# Mutating an antibody against a nematode dehydrogenase domain

The target is a D-isomer specific 2-hydroxyacid dehydrogenase NAD-binding domain-containing protein from Tylenchina, and the binder is an antibody Fv.

Target sequence: MTGNGIANSTIGILGLGRIGGTVAKLLEPFAPENIIYHNRKPKNECKYEYVSFEDLLSKSDYLIVCVDVSTINGILFDYNAFKKMKKSATFINISRGSIVNHDDLYKALSEGVIGAAGLDVTNPEPFPTDHPLFTLKNCIILPHIGSATVSTRKAMIKLSESNLINGLTGKPIIGPVL

Starting antibody: VH: QVQLVQSGAEVKKPGSSVKVSCKASGGSISKSFVSWVRQAPGQGLEWMGWILPINGQTNYAQKFQGRVIITADESSNTAYMELNSLKSEDTAVYYCAKTMLFYRDGIPRPSDNIFDIWGQGTMVTVSS VL: DIVLTQTPLSLPVSLGDQASISCRSSQSLLSSSGTNSLHWYLQKPGQSPKLLIYKASNRASGVPDRFSGSGSGTDFTLKISRVEAEDLGVYFCSQGYTMDTITFGAGTKLELK

The site runs mainly from target P124 to I145, through loops, a helical patch around F134 and T135, and a short strand from C139 to I141. Antibody residues are marked heavy or light and numbered sequentially along each chain.

All structures and outcomes here are computed predictions about the interface, not measurements. Each mutant is built on and compared with the reference, the best design so far.

## Heavy I54->E / light Y97->I

Heavy I54, in CDR-H2, rests against target T135, L136 and K137, while light Y97, in CDR-L3, covers target P126. Should we worry about replacing both?

Yes, binding is predicted to worsen. The mutant cannot be placed reliably on the target. Glutamate may suit a packing role poorly, and isoleucine lacks a flat ring to lay against proline, but either mutation could be responsible.

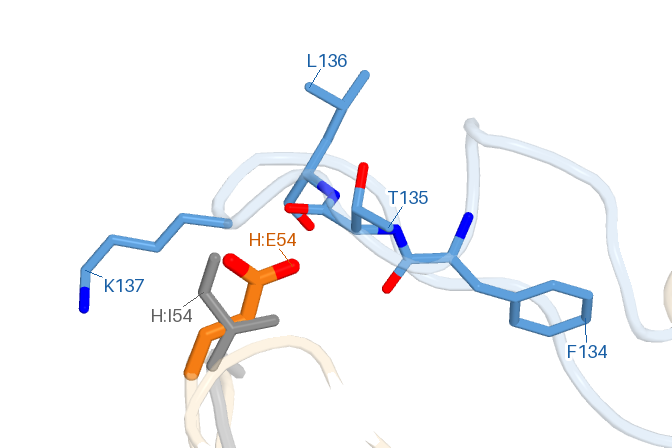
Heavy I54->E laid onto the reference pose, with the old side chain gray, the new one orange and target F134 through K137 blue. The close-ups each come from a single predicted structure, whose polar contacts are dashed; some don't hold up in repeat predictions, and the text doesn't count them.

## Heavy L52->V / light M99->L

Heavy L52, in CDR-H2, contacts target F134, and light M99, in CDR-L3, lies against target F134, I141 and P143. What's the likely effect of these swaps?

Likely no real change, so the reference stays. Heavy V52 only grazes F134, and light L99 packs against target T129 and F134 instead of reaching the strand. Heavy N55 gains a hydrogen bond to the target L136 backbone as heavy I54 loses that residue. The gains and losses may cancel.

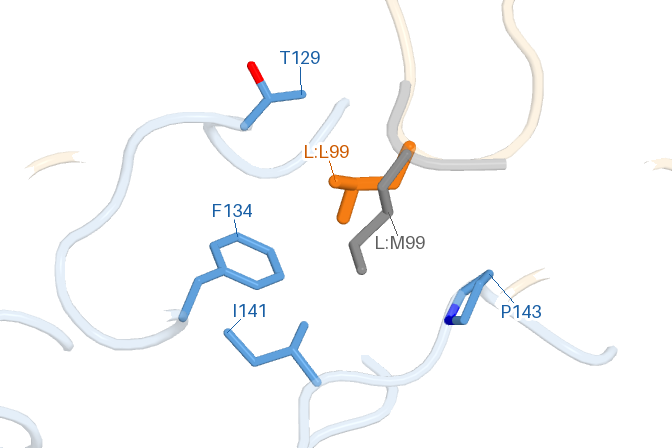
Light M99->L with target T129, F134, I141 and P143.

## Heavy K31->R / light D100->N

Heavy K31, in CDR-H1, leans on target T135, and light D100, in CDR-L3, on target H144. Does binding get better or worse with this pair?

Worse, most likely, and the modelled pose becomes uncertain. Arginine keeps the charge but adds bulk, while asparagine keeps the shape but drops the charge. Either difference might matter.

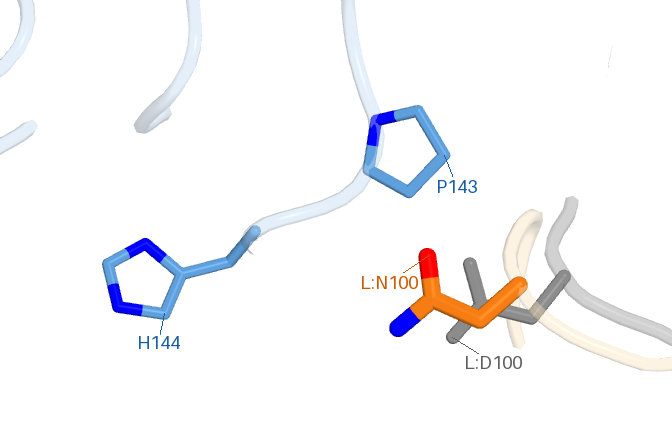
Light D100->N beside target P143 and H144.

## Heavy R109->I

Heavy R109, in CDR-H3, sits against target P132. Would isoleucine here make the antibody bind any differently?

Yes, it is predicted to bind more weakly, with no dependable pose. A hydrophobic residue might seem a good partner for proline, but arginine's reach and positive charge may be more useful near the acidic target D130.

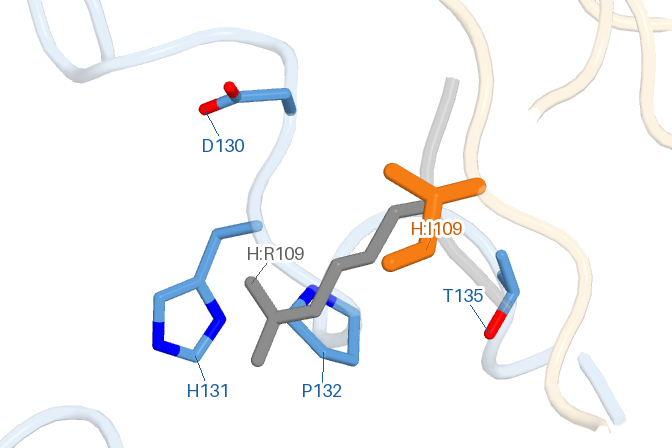
Heavy R109->I with target D130, H131, P132 and T135.

## Heavy I54->L

In the reference, heavy I54 spans target T135, L136 and K137. Could its isomer, leucine, weaken the interaction?

Yes, it likely does, and the prediction settles on no clear pose. Size and hydrophobicity are essentially unchanged, which suggests that isoleucine's particular shape matters, either for the fit or for the conformation of CDR-H2.

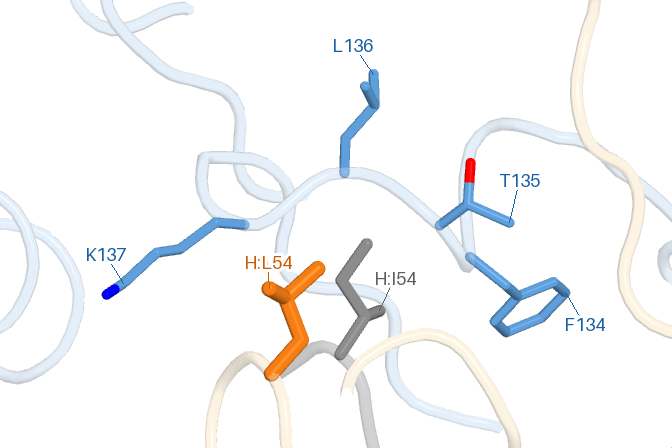
Heavy I54->L next to target F134 through K137.

## Heavy N113->D

Heavy N113, in CDR-H3, just brushes target T129. Is an aspartate here cause for concern?

Yes, predicted binding drops, and the antibody's placement is doubtful. So faint a contact explains little. One possibility is that the loop, already carrying heavy D112, tolerates no further negative charge near target D130.

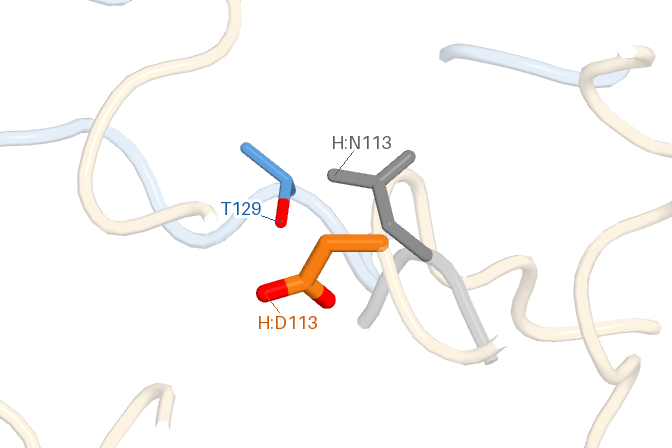
Heavy N113->D near target T129.

## Heavy I54->T / heavy G56->D

Heavy I54 packs along target T135 to K137, and nearby heavy G56 makes glancing contact with target K158. What should we expect from this CDR-H2 pair?

Likely a loss in binding, with no trustworthy pose. Threonine keeps isoleucine's branching but is smaller and polar. Aspartate could in principle pair with K158, yet replacing glycine may strain the loop. Their effects cannot be separated.

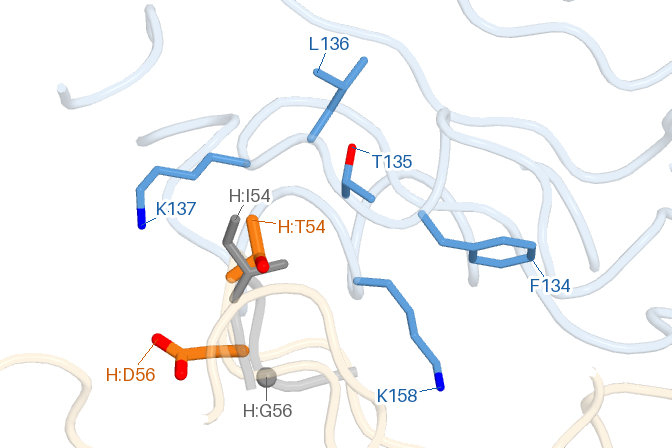
Heavy I54->T / heavy G56->D with target F134 through K137 and K158.

## Heavy Q57->E / heavy P110->L

Heavy Q57, in CDR-H2, hydrogen-bonds to the backbone of target I141. Heavy P110, in CDR-H3, nestles against target D130 and F134. Which way does binding go with both replaced?

Down, most likely, and the complex is no longer modelled with confidence. Glutamate lacks glutamine's hydrogen-bond donor, which could matter against a backbone carbonyl. Leucine may also be too long for the space that proline fills.

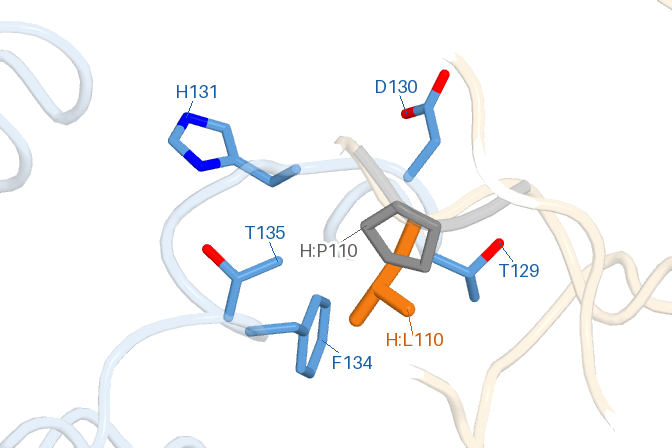
Heavy P110->L laid onto the reference pose, with target T129, D130, H131, F134 and T135.

## Heavy F33->R

Heavy F33, in CDR-H1, packs against target F134. Would arginine change how well the antibody binds?

Yes, the model expects weaker binding and finds no convincing pose. Arginine can stack on aromatic rings, but this hydrophobic patch probably favors an uncharged ring of its own.

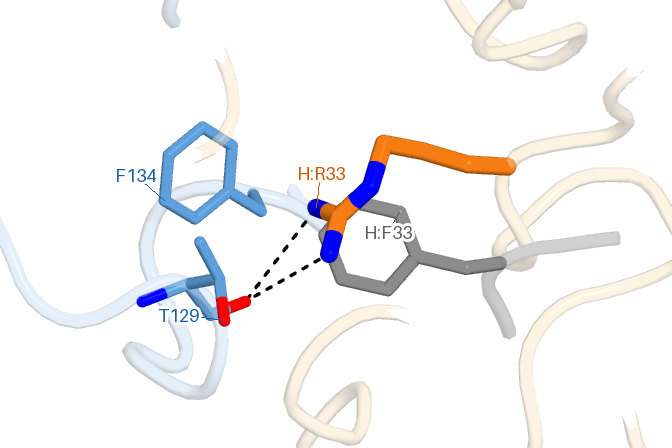
Heavy F33->R with target T129 and F134.

## Heavy T58->A / heavy D112->T

Heavy T58, in CDR-H2, has no consistent target contact. Heavy D112, in CDR-H3, hydrogen-bonds to target T129 and sits near the like-charged target D130. Could these mutations weaken the interaction?

Unlikely; they are predicted to strengthen it greatly, and this mutant becomes the reference. Heavy T112 packs against T129 and forms a backbone-to-backbone hydrogen bond with it, while heavy P110 picks up target H131. Relief of charge repulsion is a plausible reason. Heavy A58 still makes no lasting contact, though an indirect contribution remains possible.

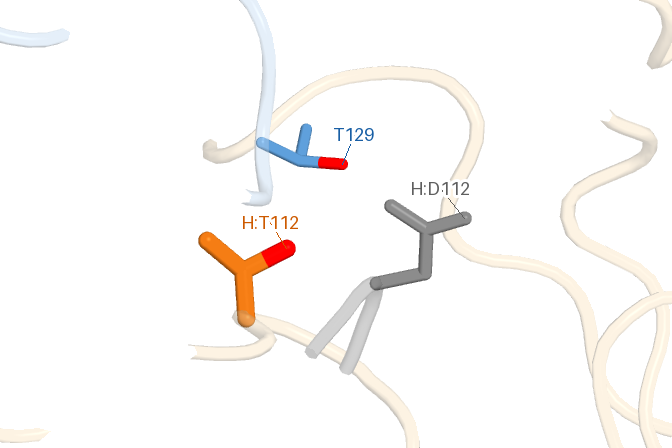
Heavy D112->T beside target T129, with the old binder laid onto the new pose.

## Heavy F115->L

Heavy F115, near the base of CDR-H3, makes no stable contact with the target. Should we worry about losing its ring?

No, this should enhance binding, and the mutation joins the reference. Heavy L115 has no regular target contact either, so contacts do not explain the gain. The smaller side chain may let the loop settle differently.

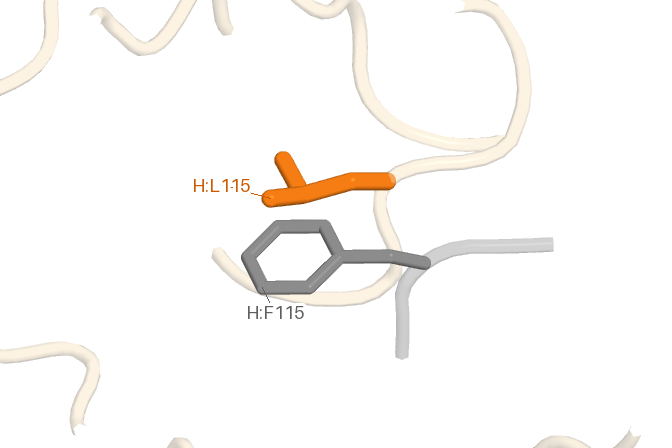
Heavy F115->L, with no target residue close enough to draw.

## Heavy F33->L / heavy L52->H

Heavy F33 and heavy L52 both press on target F134. What is the likely result of changing them together?

Likely a large loss in binding, and the pose is unresolved. Leucine removes an aromatic face while histidine brings polarity next to the same target ring. Together they may spoil its hydrophobic surroundings, though neither is tested alone.

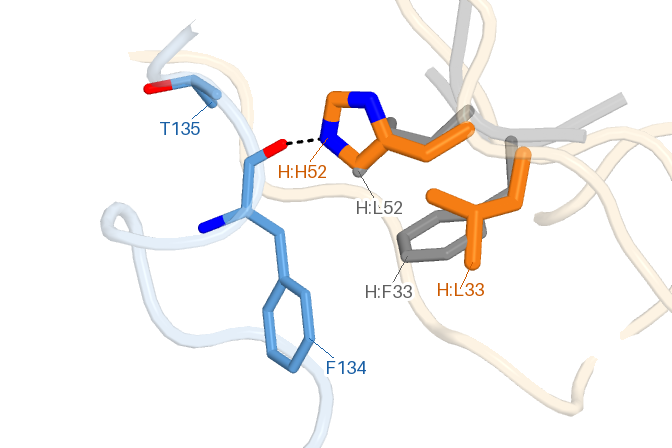
Heavy F33->L / heavy L52->H with target F134 and T135.

## Heavy L52->I / light M99->W

Heavy L52 meets target F134, and light M99 now lies across target F134, I141, L142 and P143. Does this pair make binding worse or better?

Better, most likely, and both mutations enter the reference. Light W99 keeps methionine's contacts and adds target T129. Heavy I52 only skims F134, and light T98 loses target P126. The broad indole plausibly covers this patch more fully than methionine or leucine, but its effect is not isolated.

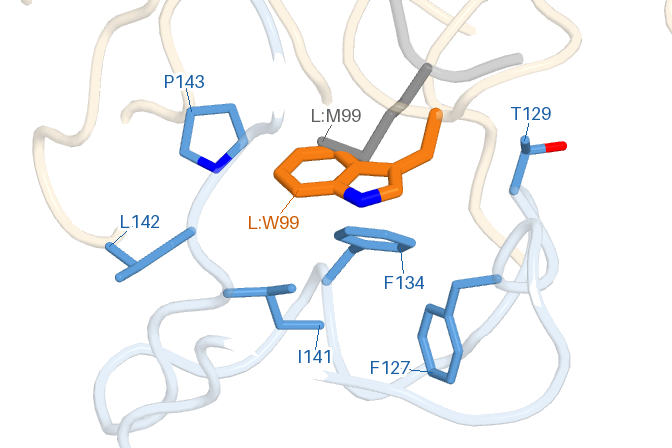
Light M99->W with target F127, T129, F134, I141, L142 and P143.

## Heavy P110->V / heavy S111->H

Heavy P110 now packs against target D130, H131, P132 and T135, while its neighbor heavy S111 hardly reaches target T129. Would this mutant bind any differently?

No, predicted binding is essentially the same, so the reference stays. Heavy V110 keeps only T135, but heavy H111 and F102 pack against D130, and heavy R109 gains P132 and a hydrogen bond to the D130 backbone. Heavy I54 and P108 lose T135, and heavy T112 stops packing on T129. The loop seems to trade one set of contacts for another.

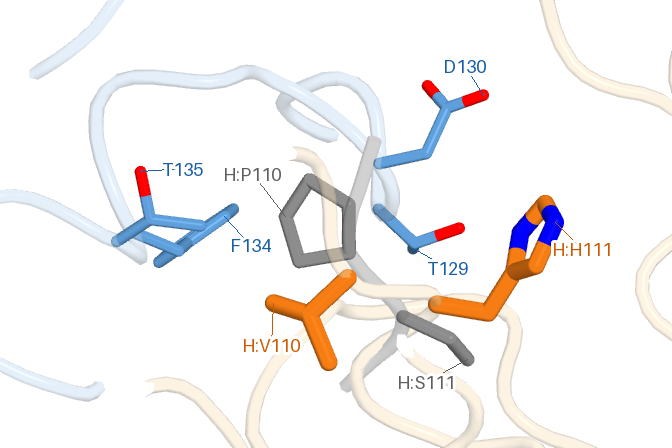
Heavy P110->V / heavy S111->H with target T129, D130, F134 and T135, the old binder laid onto the new pose.

## What this target wants

The best design carries heavy L52->I / T58->A / D112->T / F115->L and light M99->W. It has a confidently modelled interface and is predicted to bind far better than the starting antibody.

Final antibody: VH: QVQLVQSGAEVKKPGSSVKVSCKASGGSISKSFVSWVRQAPGQGLEWMGWIIPINGQANYAQKFQGRVIITADESSNTAYMELNSLKSEDTAVYYCAKTMLFYRDGIPRPSTNILDIWGQGTMVTVSS VL: DIVLTQTPLSLPVSLGDQASISCRSSQSLLSSSGTNSLHWYLQKPGQSPKLLIYKASNRASGVPDRFSGSGSGTDFTLKISRVEAEDLGVYFCSQGYTWDTITFGAGTKLELK

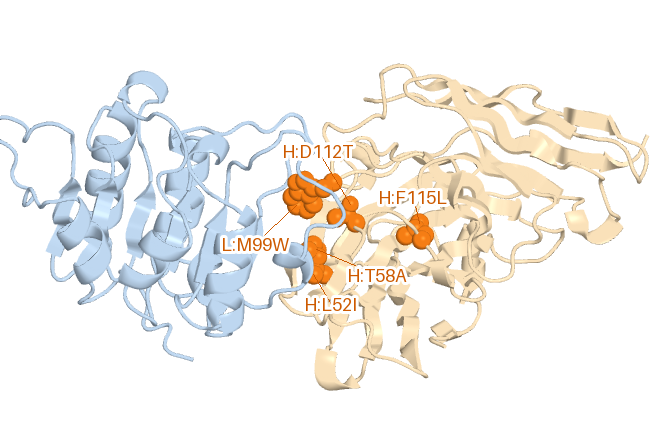
The final complex, with the target pale blue, the binder pale orange and side chains that differ from the start as orange spheres.

The predictions favor hydrophobic cover around target F134: phenylalanine at heavy 33, a broad ring at light 99 extending to target I141 through P143, and an aliphatic residue at heavy 52. Against target T135 and K137, they favor isoleucine at heavy 54, where even leucine fares worse.

Polar contacts hold the target's backbone, with heavy N55 bonding to C139, heavy Q57 to I141 and light D100 to H144. Light Y97 covers target P126. These are reasonable to keep, although none is tested alone.

Near target T129 and D130, the predictions favor neutral threonine at heavy 112 and positive partners nearby: heavy R109 and light K55 both form salt bridges with D130 in the final model. A compact residue at heavy 110 and leucine at heavy 115 appear to suit the loop. The things to avoid are acidic side chains near target D130 and charged or polar ones against target F134.